The target is a MoaD/ThiS family protein from Thermodesulfobacteriota: MKIRTHAPLDKIMGPAKELTFQTPIPLSDLLRFLMEETPELKPYAGFRPGDVQPYGLLVWRGGKLLTLSDVVNPMDELEMIPMVAGG

The starting binder is a nanobody (VHH): QVQLVESGGGLVQTGDSLRLSCAASGRTSSLVYMGWFRQAPGKERELVAAIQLRIGVTYYADFAKGRFTISRDNAKNMLYLRMSSLKPEDTAVYYCAAMDRPGRGRTEEEYDYWGQGTQVTVSS

A model of the two together, with the target as the first chain:
């Protein structure tokens, strides 16, 4: 999986991230993993049980906005865009 | 606590394949990462490969990419390292390691539980 980021996420987790895993997972599990690695993502990628979207993040796949329950695949290319301009 | 026991090391020739195994026992449900490290004589211990146990994200050192495969059997609490195209430079003691806290799983300092190691020797 390849993940591209936009400011200020590029300063937090880098401008791009590559992940290798074998089985499709919910977007919520991917975001939980990223926050476990990089706690500074929590203001953007955080969510509560039952949420459809994370608090401060848009996740795009091929021009399609993903929800937390959407399944992401090992070969997906994702784009992560913060909803709050931060800098 | 967690106990780790490696097996499958030995003497092989350049180009051979070998599979290392690591049996984990004790409080294994709290583990977040497992990994393989190696230490050659006179060198520091270095990461070979790591696997995150919840979603299965894997990491490989550059020298291991394309030649080594980390995997695990959740039901048996076993970690594996399949090594192929072995070179004399791969000669080392190989250690199974585990960590039970959040982190990136790529540095030796993150791992609290260690096996005794298994010797791999690759002859030319």
């Amino acid at each position: 999986m390849k993940i591209r980021t936009h400011a200020p996420l590029d300063k937090i987790m880098g401008p791009a991230k590559e992940l290798t895993f074998q089985t499709p997972i919910p977007l919520s599990d991917l975001l939980r993993f990223l926050m476990e690695e990089t706690p500074e993502l929590k203001p953007y990628a955080g969510f509560r049980p039952g949420d459809v979207q994370p608090y401060g993040l848009l996740v795009w796949r091929g021009g399609k906005l993903l929800t937390l329950s959407d399944v992401v695949n090992p070969m997906d290319e994702l784009e992560m865009i913060p909803m709050v301009a931060g800098g | 606590q967690v106990q780790l026991v490696e097996s499958g090391g030995g003497l092989v020739q350049t180009g051979d394949s070998l599979r290392l195994s690591c049996a984990a026992s004790g409080r294994t449900s709290s583990l977040v990462y497992m990994g393989w490290f190696r230490q050659a004589p006179g060198k520091e211990r270095e990461l070979v490969a790591a696997i995150q146990l919840r979603i299965g994200v894997t990491y490989y050192a550059d020298f291991a990419k394309g030649r080594f495969t980390i995997s695990r059997d959740n039901a048996k609490n076993m970690l594996y390292l399949r090594m192929s195209s072995l070179k004399p430079e791969d000669t080392a003691v190989y250690y199974c390691a585990a960590m039970d806290r959040p982190g990136r799983g790529r540095t030796e300092e993150e791992y609290d539980y260690w096996g005794q190691g298994t010797q791999v020797t690759v002859s030319s």

Residues are numbered sequentially along each chain, not by an antibody scheme. The target site combines a strand and loop stretch (Leu19 to Ile25) with a helix bearing Asp29, Phe33, Glu36 and Glu37, so hydrophobic side chains lie beside acidic ones. The starting binder approaches mainly through its CDR2 loop, with Arg104 contributing from CDR3. All structures and effects described here are computational predictions, and real binding may differ. Each design is compared with the parent sequence, the best one up to that point.

## Design 1

T58M changes a CDR2 threonine whose backbone hydrogen-bonds to that of target Thr20. The predicted effect on binding is favorable. Met58 keeps the hydrogen bond and lies against target Thr20, Phe21 and Gln22, while binder Ile55 gains contact with target Asp29. The longer side chain probably reinforces the backbone pairing by covering more of the loop. This design becomes the parent sequence.

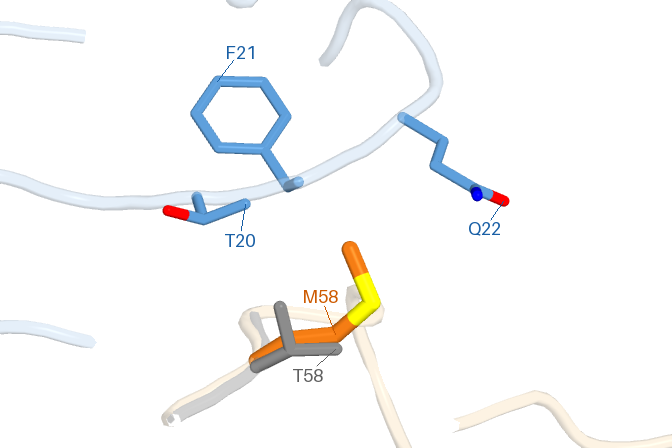
T58M is shown with the old side chain in gray, the new one in orange, and target Thr20, Phe21 and Gln22 in blue. The close-ups each come from a single predicted structure, whose polar contacts are dashed; only those that persist from model to model count as bonds in the text.

## Design 2

Y33N+Q52Y+I55V+M58P alters CDR1 and CDR2. Binder Tyr33 grazes target Phe33 and Glu37, Gln52 rests on target Phe33, Ile55 meets target Ile25, Asp29 and Phe33, and Met58 pairs with target Thr20. Per the model, the combination probably impairs recognition severely, and it is discarded. No reliable complex is predicted. Proline lacks an amide hydrogen and could disrupt the backbone pairing, although the other mutations may also contribute.

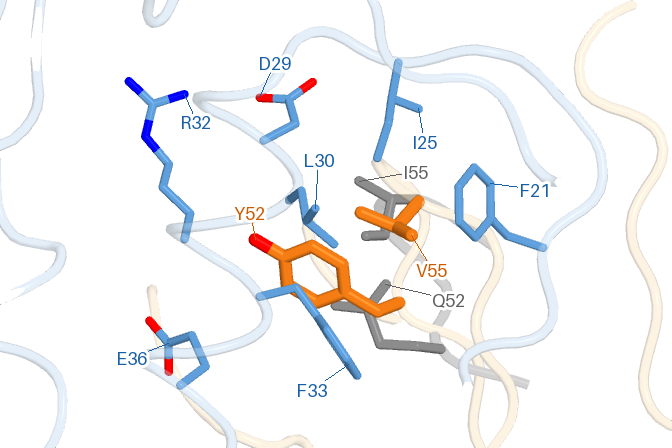
I55V and Q52Y are shown with target residues including Ile25, Asp29, Phe33 and Glu36.

## Design 3

I55W enlarges the CDR2 residue that sits against target Ile25, Asp29 and Phe33. Following this mutation, the binder is expected to bind more weakly, so Ile55 stays. Trp55 lies along target Asp29, Arg32, Phe33 and Glu36 but leaves Ile25, and binder Val57 loses target Phe21. The indole seems too large for this spot, trading hydrophobic contacts for charged neighbors.

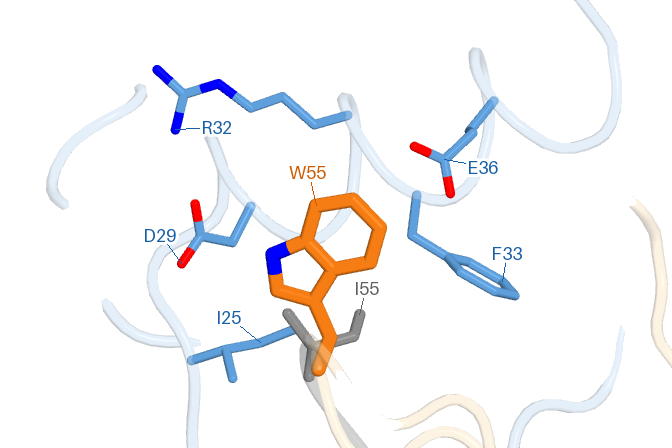
I55W is shown with target Ile25, Asp29, Arg32, Phe33 and Glu36.

## Design 4

I55V+V57I+Y59H+R104Y spans CDR2 and CDR3. Binder Ile55 contacts target Ile25, Asp29 and Phe33, and Val57 contacts target Phe21 and Phe33. Binder Tyr59, initially hydrogen-bonded to target Glu37, has no stable partner in the parent, while Arg104 hydrogen-bonds to target Thr38 and the Glu37 backbone. For this variant, predicted affinity rises, and it becomes the parent sequence.

Val55 keeps the same neighbors, and Ile57 additionally reaches target Leu19. His59 lightly touches target Phe33 and Glu37, Tyr104 rests on Glu37 without the former hydrogen bonds, and binder Pro102 now meets target Glu36. Fuller coverage of the hydrophobic patch is a plausible explanation, but no single mutation can be credited.

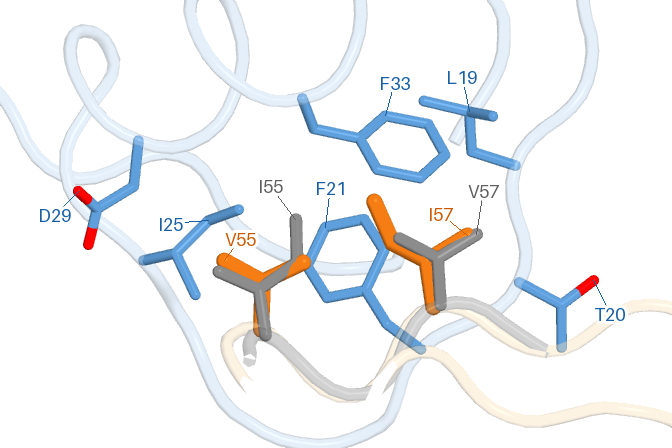
I55V and V57I are shown with target residues including Leu19, Phe21, Ile25 and Phe33.

## Design 5

In G56A+I57R+R106K, binder Gly56 skims target Thr20 and Phe21, Ile57 covers target Leu19, Phe21 and Phe33, and Arg106 forms a salt bridge with target Glu37 before mutation. The computed effect is strongly unfavorable, and the parent is kept. The binder cannot be placed with confidence. A charge in the hydrophobic patch is a likely cost, and lysine may not reproduce the geometry of the arginine bridge.

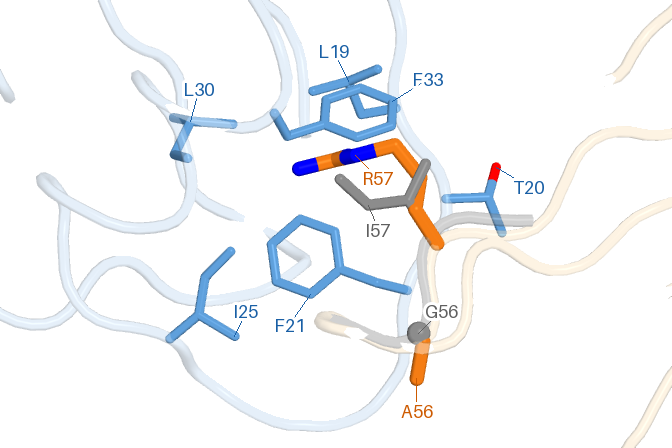
I57R and G56A are overlaid on the parent pose near target Leu19, Thr20, Phe21 and Phe33.

## Design 6

E110D shortens an acidic CDR3 residue that has no persistent contact with the target. According to the model, it probably impairs recognition, and Glu110 is retained. Asp110 has no steady partner on the target either, so the contacts do not explain the loss.

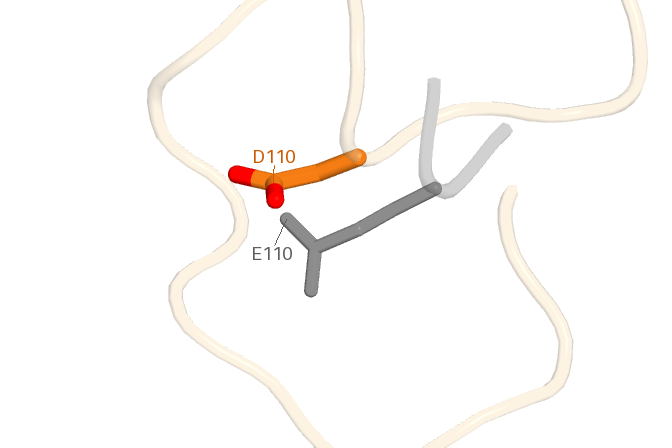
E110D is shown with no target residue near enough to draw.

## Design 7

Q52N+M58T+R106E affects the binder's Gln52 contact with target Phe33, its Met58 contacts along target Thr20 to Gln22, and its Arg106 bridge to target Glu37. With these mutations, the binder is predicted to bind far more weakly, and none is adopted. No dependable pose emerges. Thr58 reverses the gain of Design 1, and Glu106 would probably repel the carboxylate that arginine attracts.

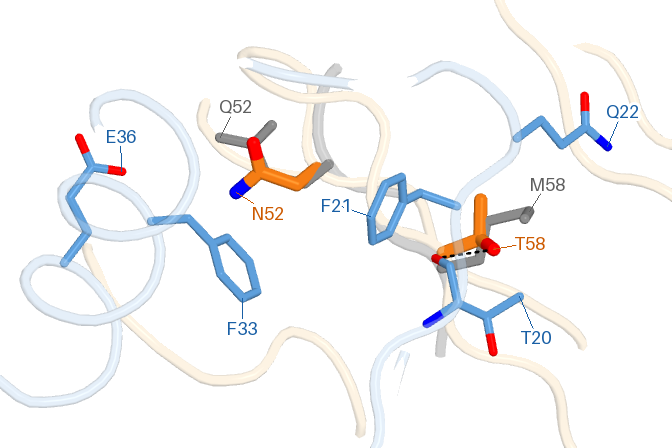
M58T and Q52N are shown with target Thr20, Phe21, Gln22, Phe33 and Glu36.

## Design 8

Y33I+R54P+G56L+P102L involves all three CDRs. Binder Arg54 forms salt bridges with target Asp29 and Glu36 while lying against the like-charged Arg32. Binder Pro102 contacts target Glu36, Tyr33 brushes target Phe33, and Gly56 skims target Thr20 and Phe21. Modelled affinity falls sharply relative to the parent, which stands. With no credible complex to inspect, lost salt bridges and a CDR2 backbone strained by gaining proline and losing glycine are only possible causes.

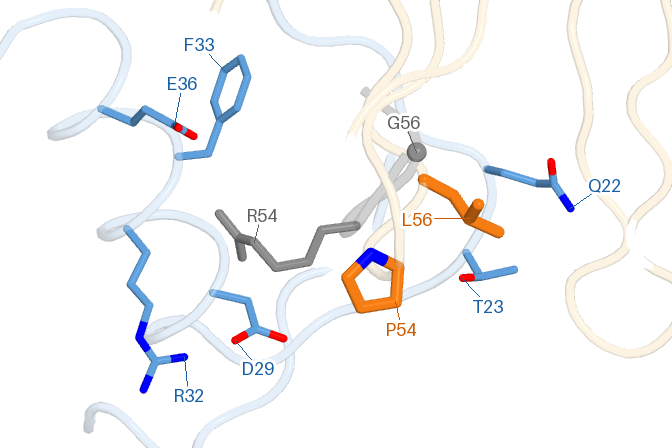
R54P and G56L are shown with target residues including Gln22, Asp29, Arg32 and Glu36.

## Design 9

G56M+I57Y+H59F+R106T replaces binder Gly56 beside the target loop, Ile57 on the hydrophobic patch, His59 at the edge of target Phe33 and Glu37, and Arg106 in its salt bridge. The predicted effect is highly unfavorable, and the design is dropped. The model finds no convincing arrangement. Threonine cannot supply the lost charge, and larger residues at 56 and 57 may crowd the interface.

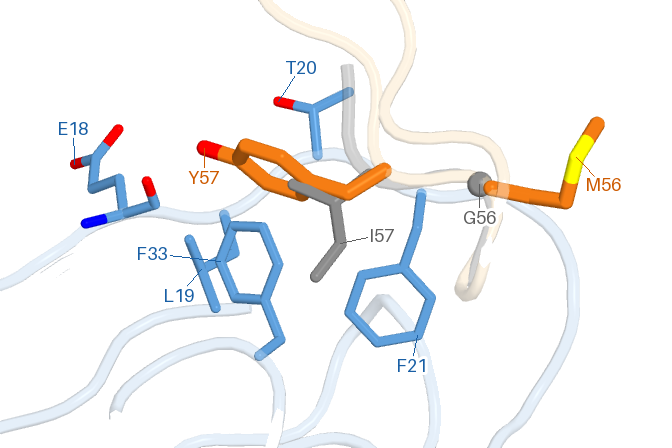
I57Y and G56M are overlaid on the parent pose near target Glu18, Leu19, Thr20, Phe21 and Phe33.

## Design 10

G56K+I57V+Y104W+R106K changes binder Gly56 and Ile57, both near target Phe21, together with Tyr104 and Arg106, which both contact target Glu37. Per the model, recognition is probably much impaired, so the parent remains. The binding mode is unresolved. Val57 is tolerated in the starting binder, which suggests that the other mutations, or their combination, matter more.

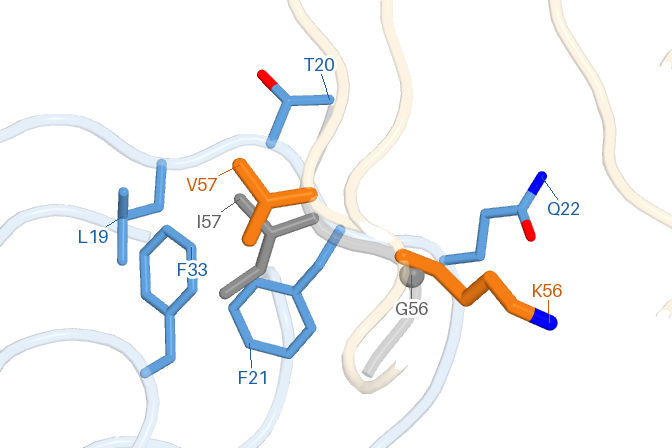
I57V and G56K are shown with target Leu19, Thr20, Phe21, Gln22 and Phe33.

## Design 11

I57L+G103N+R106Y substitutes binder Ile57 on the hydrophobic patch, Gly103 at the fringe of target Glu36 and Glu37, and the bridging Arg106. After these changes, binding is expected to be much weaker, and they are not kept. No trustworthy pose is obtained. Leucine preserves hydrophobicity, making the missing salt bridge a reasonable suspect, although altered branching or reduced CDR3 flexibility could also matter.

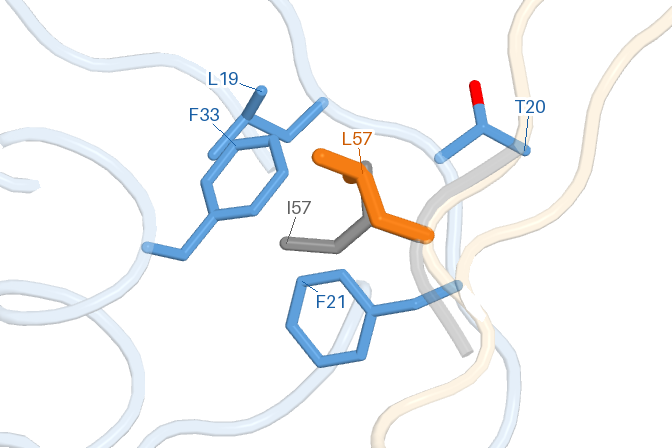
I57L is overlaid on the parent pose near target Leu19, Thr20, Phe21 and Phe33.

## Design 12

G105A adds a methyl group at a CDR3 position without stable target contact. For this variant, predicted affinity falls, and the parent is unchanged. Ala105 gains no partner, while binder Arg54, Val55 and Tyr104 lose their packing against target Arg32, Phe33 and Glu37, respectively. In this sequence context, alanine may reshape the loop and shift how the binder sits.

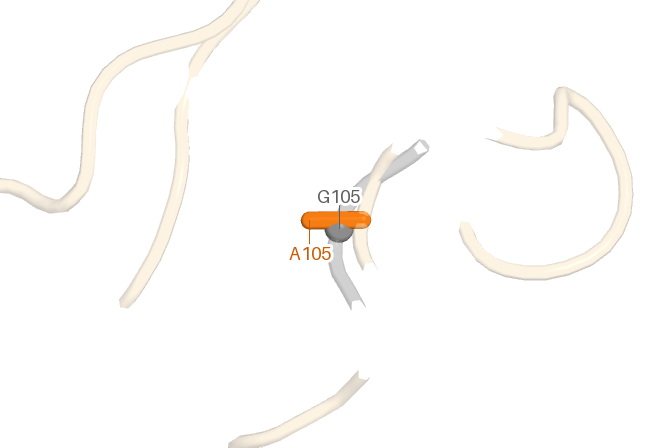
G105A is shown with no target residue within drawing range.

## Design 13

Y104K replaces the CDR3 ring that rests on target Glu37. Essentially no effect on binding is predicted, and the parent keeps Tyr104. Lys104 also lies against Glu37, without a salt bridge, and binder Pro102 loses contact with target Glu36. An aromatic ring appears dispensable here.

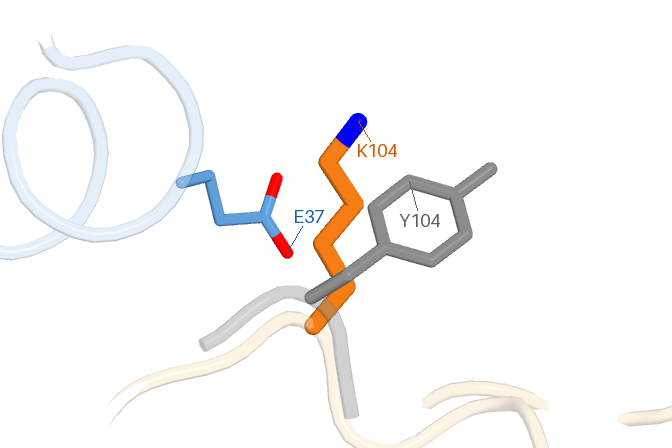
Y104K is shown with target Glu37.

## Design 14

E108A removes a CDR3 charge that has no lasting contact with the target. The model suggests that recognition is probably left intact, and the parent is retained. Ala108 likewise makes no steady contact, consistent with a position outside the interface.

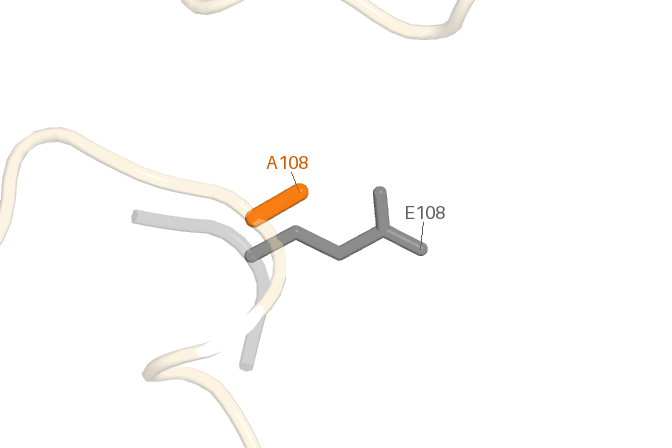
E108A is shown with no target residue close enough to include.

## Design 15

Y33M+R54Q+I57F+P102D alters binder Tyr33 near target Phe33, Arg54 bridging to target Asp29 and Glu36, Ile57 on the hydrophobic patch, and Pro102 against target Glu36. The resulting binder is computed to bind far more weakly and is set aside. Its placement is uncertain. Removing a positive charge and adding a negative one probably suits the acidic helix poorly, and phenylalanine may overfill position 57.

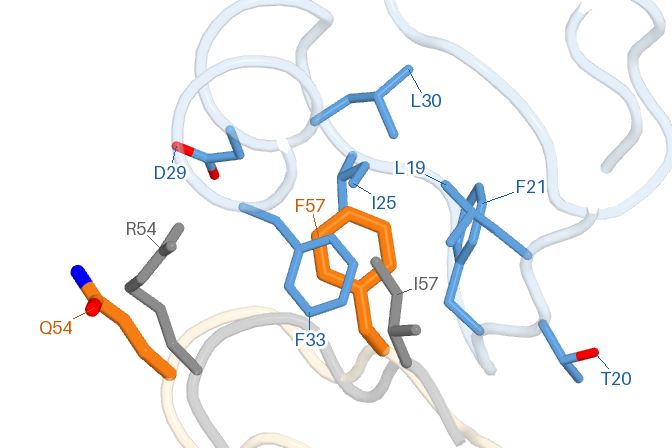
I57F and R54Q are shown with target residues including Leu19, Phe21, Asp29 and Phe33.

## Design 16

Q52N+Y104K+G105A changes binder Gln52 on target Phe33, Tyr104 on target Glu37, and Gly105, which has no regular partner. Predicted affinity rises relative to the parent, and all three mutations are carried forward. Asn52 still contacts target Phe33, Lys104 only grazes target Glu37 and Thr38, and Ala105 makes no stable contact. Binder Arg54 loses its bridge to target Asp29 but also leaves target Arg32.

Relief of that like-charge pairing may help, although the contacts do not settle the cause. Alone, G105A is unfavorable and Y104K neutral in the predictions, so either Asn52 outweighs them or the mutations act jointly.

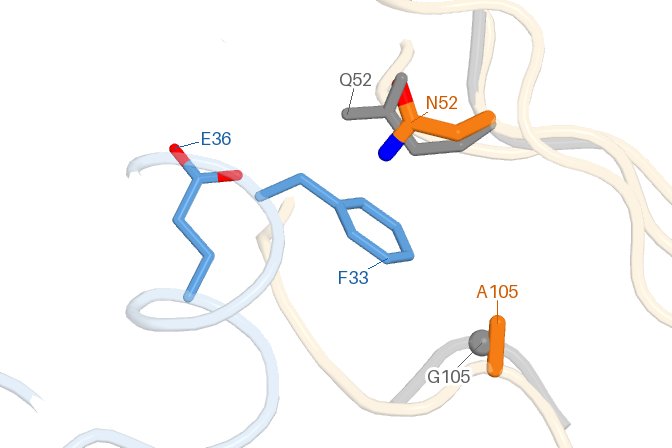
Q52N and G105A are shown with target Phe33 and Glu36.

## Final sequence and site preferences

Design 16 is the best overall, with a confidently modelled interface and far better predicted binding than the starting nanobody: QVQLVESGGGLVQTGDSLRLSCAASGRTSSLVYMGWFRQAPGKERELVAAINLRVGIMHYADFAKGRFTISRDNAKNMLYLRMSSLKPEDTAVYYCAAMDRPGKARTEEEYDYWGQGTQVTVSS

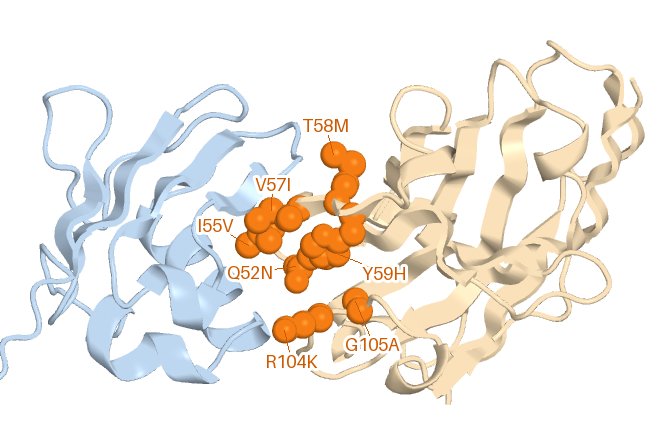
The final complex is shown with the target in pale blue, the binder in pale orange, and side chains differing from the start as orange spheres.

The final binder carries Q52N+I55V+V57I+T58M+Y59H+R104K+G105A. The predictions favor an interface built on CDR2, with compact branched side chains on the hydrophobic patch: Val55 against target Ile25 and Phe33, and Ile57 against target Leu19, Phe21 and Phe33. Binder Asn52 also contacts target Phe33, and Met58 adds a long nonpolar side chain to the backbone pairing with target Thr20. At the acidic end of the helix, target Glu37 takes a hydrogen bond from binder His59 and a salt bridge from Arg106, while binder Pro102 rests on target Glu36. Binder position 104 is more permissive.

The predictions disfavor tryptophan at binder position 55. They also argue against replacing Gly56 or Arg106, putting charge or an aromatic ring at 57, introducing proline into CDR2, and facing the helix with acidic residues, although this evidence comes only from combined mutations. CDR3 positions without direct contacts, such as 105 and 110, can still alter predicted binding and are best judged in the context of the whole sequence.